Q: The target is a phosphohydrolase-associated domain-containing protein from Hyphomicrobiales.

Target sequence: MFKNLYFHDSVVVRRHAADKIVQDLFDICFSDPSIMPSEWQSGCETLDDAGRARRVADYLAGMTDNYAVREHRRLFDHTPDLA

Starting antibody Fv, numbered sequentially along each chain: VH: EVQLQESGPSLVKPSQTLSLTCSVTGDSITSILWSWIRKFPGNKLEYMGYISSGGGAYYHPSLKSRISITRDTSKNQYYLQLNSVTTEDTATYYCARAIPYYWGQGTSVTVSS VL: DIVLTQSPATLSVTPGDSVSLSCRASQSIYNFLHWYQQKSHESPRLLIKYASTLVSGIPSRFSGSGSGTDFTLSINSVETEDFGMYFCQQDLTFSYTFGGGTKLEIK

Here is the predicted structure of the unmutated complex.
Amino acid sequence: MFKNLYFHDSVVVRRHAADKIVQDLFDICFSDPSIMPSEWQSGCETLDDAGRARRVADYLAGMTDNYAVREHRRLFDHTPDLA
Amino acid sequence: EVQLQESGPSLVKPSQTLSLTCSVTGDSITSILWSWIRKFPGNKLEYMGYISSGGGAYYHPSLKSRISITRDTSKNQYYLQLNSVTTEDTATYYCARAIPYYWGQGTSVTVSS
Amino acid sequence: DIVLTQSPATLSVTPGDSVSLSCRASQSIYNFLHWYQQKSHESPRLLIKYASTLVSGIPSRFSGSGSGTDFTLSINSVETEDFGMYFCQQDLTFSYTFGGGTKLEIK
Repeated sequence: MFKNLYFHDSVVVRRHAADKIVQDLFDICFSDPSIMPSEWQSGCETLDDAGRARRVADYLAGMTDNYAVREHRRLFDHTPDLA
Repeated sequence: EVQLQESGPSLVKPSQTLSLTCSVTGDSITSILWSWIRKFPGNKLEYMGYISSGGGAYYHPSLKSRISITRDTSKNQYYLQLNSVTTEDTATYYCARAIPYYWGQGTSVTVSS
Repeated sequence: DIVLTQSPATLSVTPGDSVSLSCRASQSIYNFLHWYQQKSHESPRLLIKYASTLVSGIPSRFSGSGSGTDFTLSINSVETEDFGMYFCQQDLTFSYTFGGGTKLEIK
């Protein structure tokens, strides 16, 4: 799997903004699974840390960029600009 | 208009637990995340952690062993507990809406024998 | 453990002067840097988010620039209400760190 082989300054900034949004969403969902929809939070109380982390990662992997931005703005208020 | 007000003791003895309350009006504490931040003598600021809209908490790793952030949604309040305090925990403590946004007025806490 | 170093510690100016405050990060934080003002007897107030985005309601005489490790808050034609403390803060990782502050005071 290849990393991006070249970057424009605006592309680099946008990628770091996306990484920030995903990292924040992971941290808050990991600390509080009730943030996730009910089908994703179900059973989290019986998981160890690694299992919880995988559940949260799977939830986030299914997000569109638009959904991730909207959810981040709802939970954190200040969201980096992807557009 | 959102208002945040810290309350609690102004003096705590070493080794005891510091307990503070943030009373929120103008917004529900279940609408967004809410933070605790402290300012040490000399104007150093430290982000301590938050409580999410669902009631889960996330802590600065350096404090994780002795910090607790909880809430009471019926009173629209959230709380800071800091265990095993030392004089180095002397600071002004702020509650804040979101990260890092509307701040309360702050409450001064001295840890001294 | 990202360290933010603000300089100078104190900046003495006459109203009408234009000034720049520096914040330097110990490693690249891209544009994840924010600027706050705290006046005497007031709570901190967010001025600039993401290095250069002016917060709604903040006077246009404030501006921010920089990326990576070197950041600047600029105030064009300082007004008497601008005197107070200024802090930078990073949120690249969820353990926000703040700079030590710059005091802007009347000469």

A: All structures and binding effects here are computed, not measured.

Q: The first trial pairs heavy Gly54Trp with light Tyr30Trp. Gly54, in CDR-H2, hydrogen-bonds through its backbone to target Asp32, and Tyr30, in CDR-L1, lies against target His16. What happens?

A: The pair is predicted to destabilize the complex. No reliable binding pose emerges, so the new contacts are unknown. Tryptophan may crowd the loop around Asp32, but either substitution could be responsible.

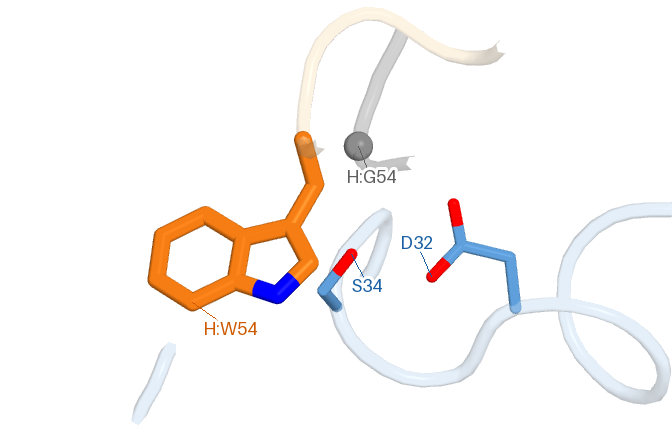
Heavy Gly54Trp near target Asp32 and Ser34, with the old side chain gray, the new one orange and target residues blue. Dashes in these pictures mark polar contacts in a single prediction; the discussion ignores those that don't recur across predictions.

Q: What about light Tyr96Phe, in CDR-L3, where the tyrosine only grazes target Lys20?

A: Predicted stability is essentially unchanged, and the starting design remains the running best. Phe96 makes no lasting target contact, while nearby light Phe94 settles against target Asp27 and Phe76. The lost hydroxyl seems to contribute little.

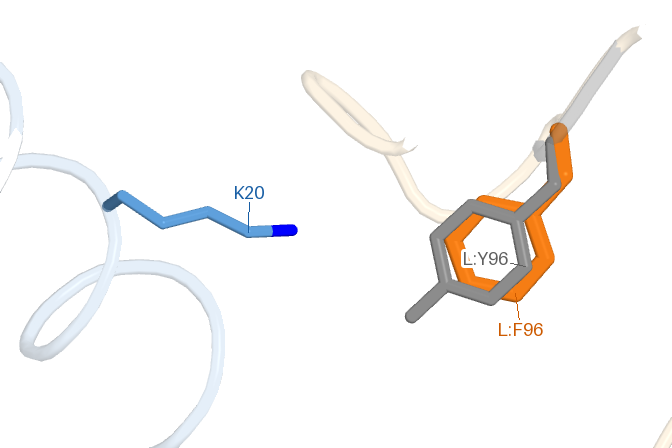
Light Tyr96Phe beside target Lys20.

Q: Heavy Tyr101, in CDR-H3, rests on target His78. How does Tyr101Arg fare?

A: It is predicted to leave the complex about as stable as before, and is not kept. Arginine retains the His78 contact and forms a salt bridge with target Asp77, while light Phe94 meets target Asp24, Asp27 and Phe76. The cost of drawing the charges away from water may offset their attraction.

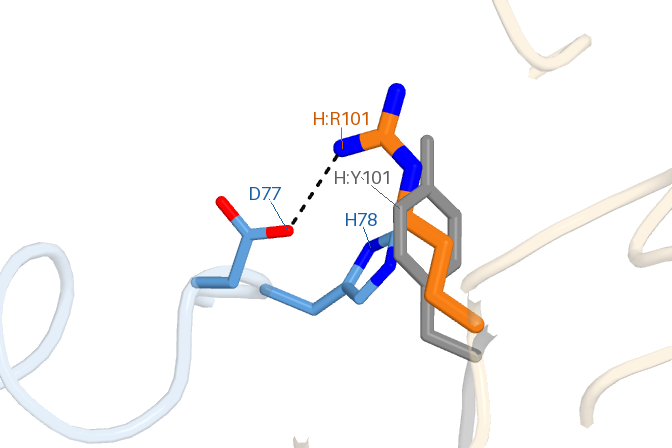
Heavy Tyr101Arg with target Asp77 and His78.

Q: Light Tyr50, in CDR-L2, hydrogen-bonds to the backbone of target His78 and lies against Thr79 and Pro80. What does Tyr50Leu do?

A: It is predicted to destabilize the complex severely, and the antibody cannot be placed with confidence. Leucine has neither a hydroxyl for that bond nor a flat ring to lay against proline, and either loss could matter.

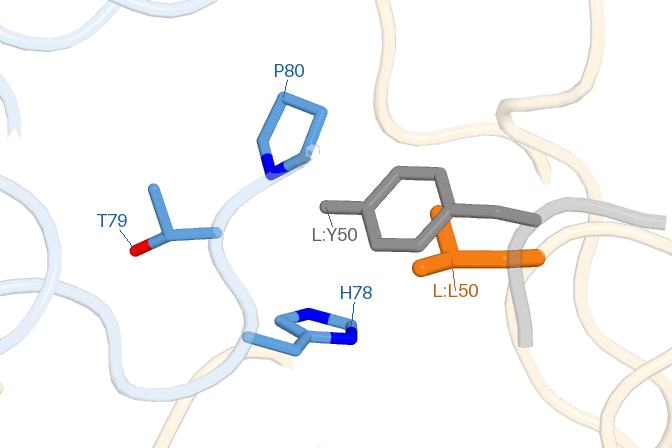
Light Tyr50Leu with target His78, Thr79 and Pro80.

Q: Next are heavy Tyr58Phe and Ile99Asp. Tyr58, in CDR-H2, contacts target Asp27 and Ser31, and Ile99, in CDR-H3, brushes target Phe76 and His78.

A: Together they are predicted to destabilize the complex greatly, leaving no dependable pose. One removes a hydroxyl beside polar residues, and the other puts a negative charge near target Asp77. Both are plausible causes, and this trial cannot separate them.

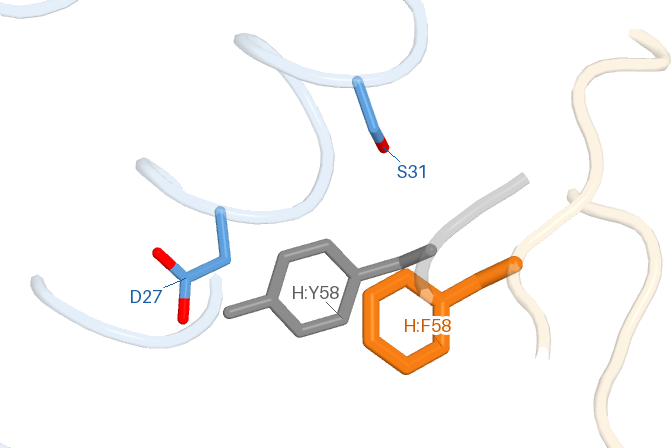
Heavy Tyr58Phe with target Asp27 and Ser31.

Q: And heavy Gly54Asp alone, at the glycine whose backbone bonds to target Asp32?

A: A large destabilization is predicted, with no trustworthy pose. The new carboxylate would probably repel Asp32. Since the tryptophan variant also fares poorly, the turn may additionally need glycine's small size or backbone freedom.

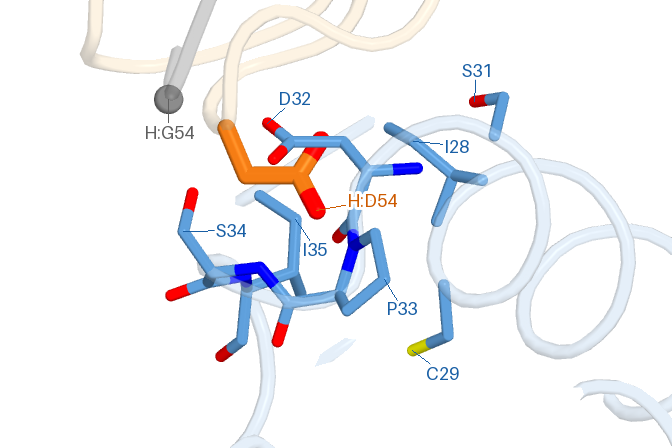
Heavy Gly54Asp overlaid on the running best's pose, near target Ser31, Asp32, Pro33 and Ser34.

Q: What about heavy Ser53Tyr with light Tyr96Ser? Ser53, in CDR-H2, lightly touches target Ile35 and Leu75, and Tyr96 grazes target Lys20.

A: This combination is predicted to destabilize the complex sharply, and its pose is uncertain. Tyrosine may be too large at heavy 53. Alternatively, serine at light 96 may remove a supporting ring that phenylalanine preserves.

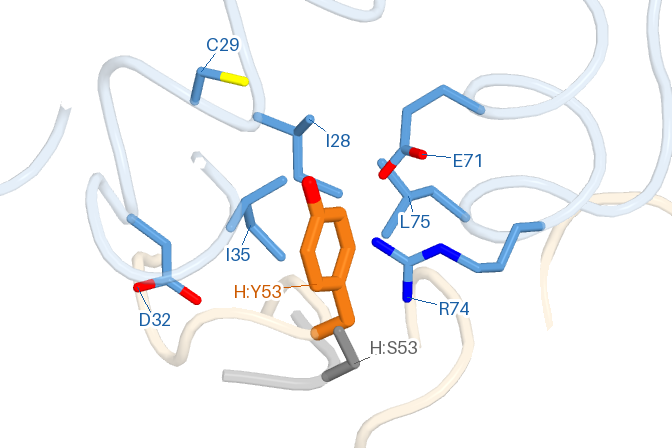
Heavy Ser53Tyr overlaid on the running best's pose, among target Ile28, Asp32, Ile35 and Leu75.

Q: The next trial combines heavy Tyr101Asn and light Phe32Val. Tyr101 rests on target His78, and Phe32, in CDR-L1, contacts target His16, Lys20 and Pro80.

A: The prediction shows no appreciable change in stability, so the starting design stays. Asn101 trades the His78 contact for a hydrogen bond to target Asp77, and the smaller Val32 reaches only Lys20. Neither ring appears essential, although a gain at one site could mask a loss at the other.

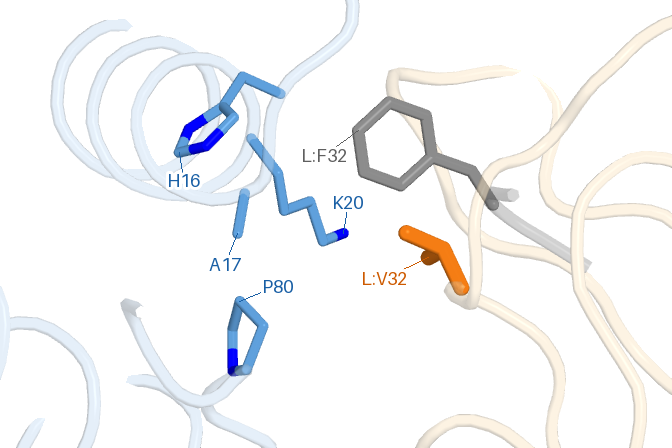
Light Phe32Val with target His16, Ala17, Lys20 and Pro80.

Q: Heavy Pro100, in CDR-H3, has no persistent contact with the target. What comes of Pro100Phe?

A: It is predicted to stabilize the complex greatly, and becomes the running best. Phe100 lies against target Asp77 and His78, and its backbone hydrogen-bonds to Asp77. Proline lacks an amide hydrogen, so the substitution probably helps by supplying a backbone donor as well as a ring.

The surroundings adjust too. Heavy Leu33 gains contact with target Ile28 and a backbone bond to target Leu75, and heavy Tyr50 hydrogen-bonds to target Ser31. Heavy Arg97 gives up its salt bridge to Asp77, and heavy Tyr101 leaves His78.

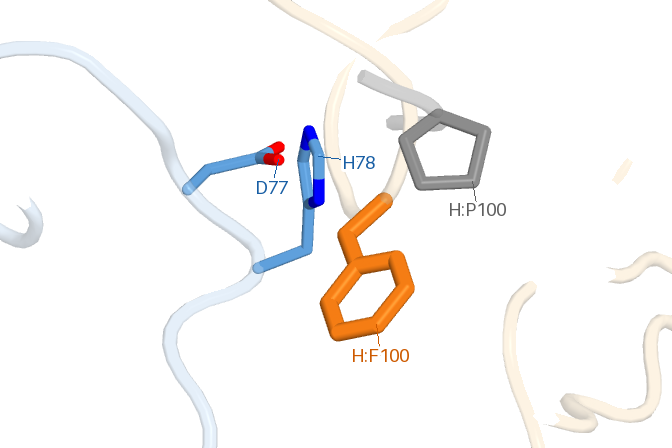
Heavy Pro100Phe with target Asp77 and His78.

Q: On that design, what does heavy Leu33Lys do? This CDR-H1 leucine sits against target Ile28 and Phe76, with its backbone bonded to that of Leu75.

A: The complex is predicted to be strongly destabilized. Lysine still touches Ile28 and Phe76, but the backbone bond disappears, and target His78 exchanges its contact with heavy Ile99 for one with light Tyr50. A charge is probably costly in this hydrophobic patch.

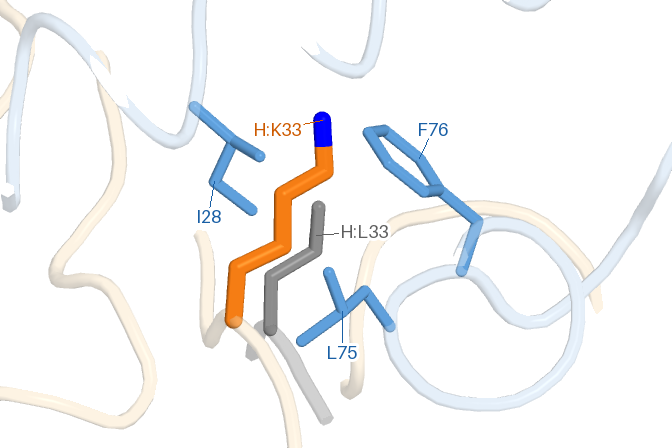
Heavy Leu33Lys with target Ile28, Leu75 and Phe76.

Q: What about heavy Ala98Thr with Phe100Tyr, both in CDR-H3? Ala98 contacts target Asp77, while Phe100 bonds to Asp77 through its backbone and touches both it and His78.

A: They are predicted to destabilize the complex. Thr98 meets target Phe76 instead, and Tyr100 keeps only His78. The backbone bonds from heavy 100 and 101 to Asp77 vanish, as does the one from heavy Leu33 to target Leu75. Heavy Arg97 regains its salt bridge and light His34 and Lys49 reach His78, evidently without making up the loss. Added bulk at either position may displace the loop.

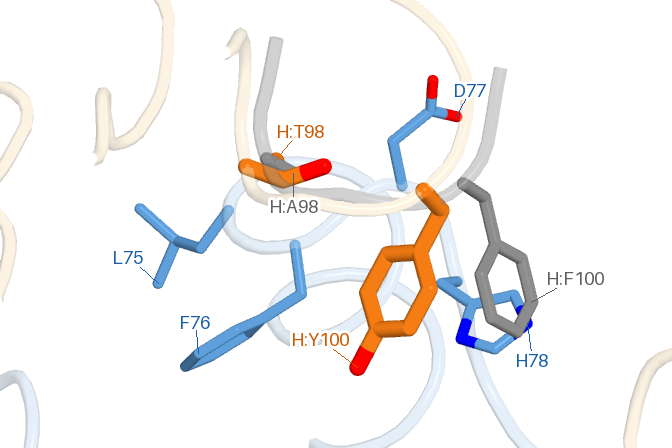
Heavy Phe100Tyr and Ala98Thr with target Leu75, Phe76, Asp77 and His78.

Q: Next come heavy Leu33Arg and Ser52Thr. Leu33 touches target Ile28 and Phe76 and bonds to Leu75. Ser52, in CDR-H2, touches target Ile28 and hydrogen-bonds to Asp32.

A: The predicted result is a much less stable complex. Thr52 preserves serine's contacts, but Arg33 retains only Phe76, and heavy Tyr50 loses hold of target Ile28 and Ser31. The resemblance to the lysine variant points to the charge at 33, though threonine could contribute.

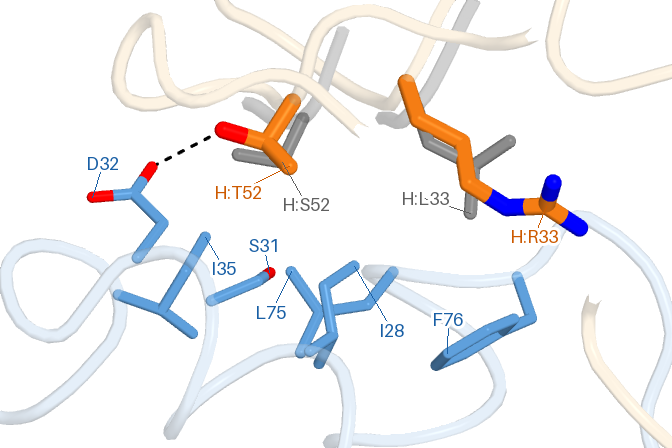
Heavy Ser52Thr and Leu33Arg with target Ile28, Asp32, Leu75 and Phe76.

Q: How do heavy Ser31Pro and Ile32Pro fare in CDR-H1? Ser31 skims target Arg74, and Ile32 lies along target Leu75, Phe76 and Asp77.

A: They are predicted to destabilize the complex substantially. Pro31 skims Arg74 and Leu75, and Pro32 keeps only Leu75. Heavy Leu33 loses its backbone bond to Leu75, and heavy Gly55 and Gly56 lose theirs to target Asp32, although the heavy Arg97 salt bridge returns. Consecutive prolines likely reshape CDR-H1 and disturb the neighboring loop.

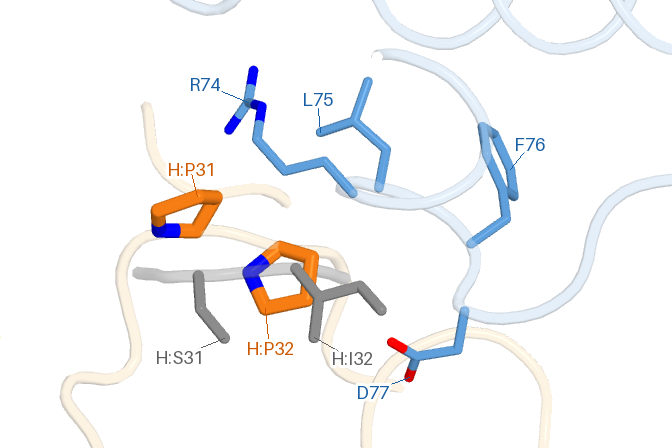
Heavy Ile32Pro and Ser31Pro with target Arg74, Leu75, Phe76 and Asp77.

Q: Heavy Arg97, in CDR-H3, makes only glancing contact with target Asp77 in the running best. What about Arg97Lys?

A: Despite the conserved charge, it is predicted to destabilize the complex greatly. Lys97 has no stable target contact. Heavy Ala98 and Ile99 leave target Asp77 and His78, heavy Tyr101 returns to His78, and the backbone bond from heavy Leu33 to target Leu75 breaks. Arginine's own contact hardly explains this, but its guanidinium group may brace the loop.

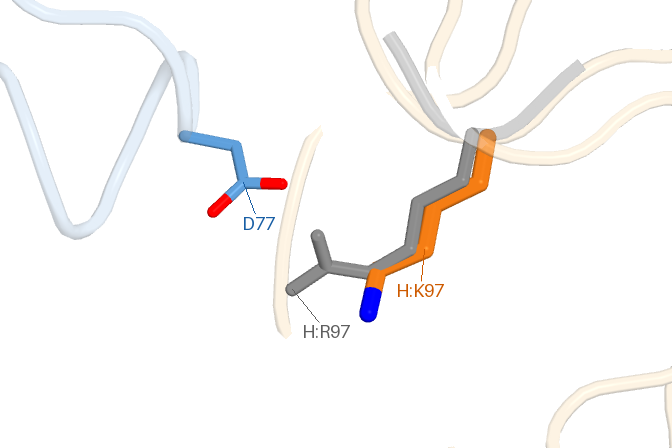
Heavy Arg97Lys near target Asp77.

Q: And heavy Ala98Gly with light Leu92Tyr? Ala98 contacts target Asp77, and Leu92, in CDR-L3, brushes target Lys20.

A: The pair is predicted to stabilize the complex, and becomes the running best. Gly98 only grazes Asp77, and Tyr92 still just brushes Lys20. Heavy Ile32, Ile99 and Phe100 lose some packing against target Phe76, His78 and Asp77, respectively, so the contacts do not explain the gain. Glycine might let CDR-H3 settle more easily, but neither substitution can be credited alone.

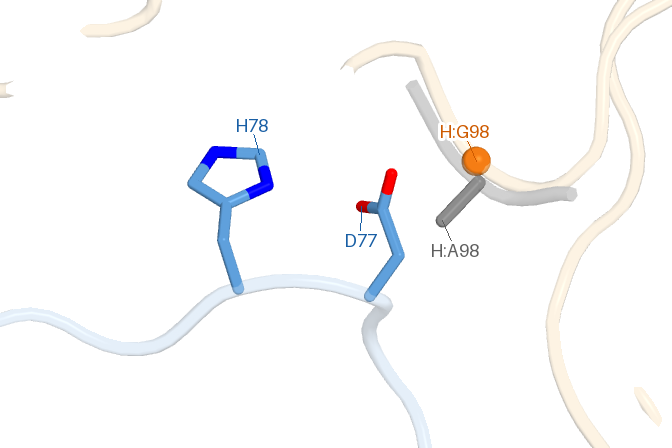
Heavy Ala98Gly with target Asp77 and His78.

Q: Which design is best overall?

A: The one carrying heavy Ala98Gly, heavy Pro100Phe and light Leu92Tyr. It is predicted to form a far more stable complex than the start, with a confidently modelled interface.

Final sequences: VH: EVQLQESGPSLVKPSQTLSLTCSVTGDSITSILWSWIRKFPGNKLEYMGYISSGGGAYYHPSLKSRISITRDTSKNQYYLQLNSVTTEDTATYYCARGIFYYWGQGTSVTVSS VL: DIVLTQSPATLSVTPGDSVSLSCRASQSIYNFLHWYQQKSHESPRLLIKYASTLVSGIPSRFSGSGSGTDFTLSINSVETEDFGMYFCQQDYTFSYTFGGGTKLEIK

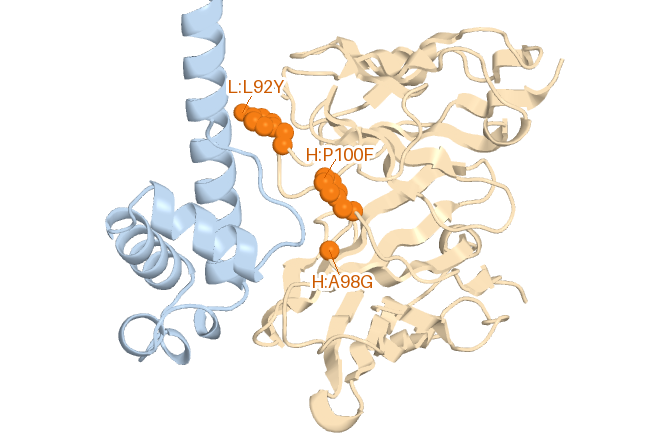
The final complex, with the target pale blue, the binder pale orange and side chains that differ from the start as orange spheres.

Q: What does this target want from a binder?

A: The predictions favor backbone hydrogen bonds to two target aspartates. Asp32 is held by heavy Gly54, Gly55 and Gly56, helped by the Ser52 hydroxyl. Asp77 is held by heavy Ile99 and Phe100, whose ring lies against target His78. Arginine is favored at heavy 97 and, tentatively, glycine at heavy 98.

Between those sites, target Leu75 and Phe76 suit the hydrophobic heavy Ile32 and Leu33, while heavy Tyr50 covers target Ile28 and bonds to Ser31. On the light chain, tyrosine is favored at 50, against target His78 and Pro80. Light Tyr30, Phe32 and Asp91 meet the helix bearing target His16 and Lys20, and light Phe94 rests on target Asp27. Heavy 101 appears tolerant, at least in the starting design.

The predictions argue against positive charge at heavy 33, acidic or bulky residues at heavy 54, lysine at heavy 97, proline at heavy 100, paired prolines at heavy 31 and 32, and leucine at light 50. An added salt bridge to Asp77 brings no predicted advantage by itself.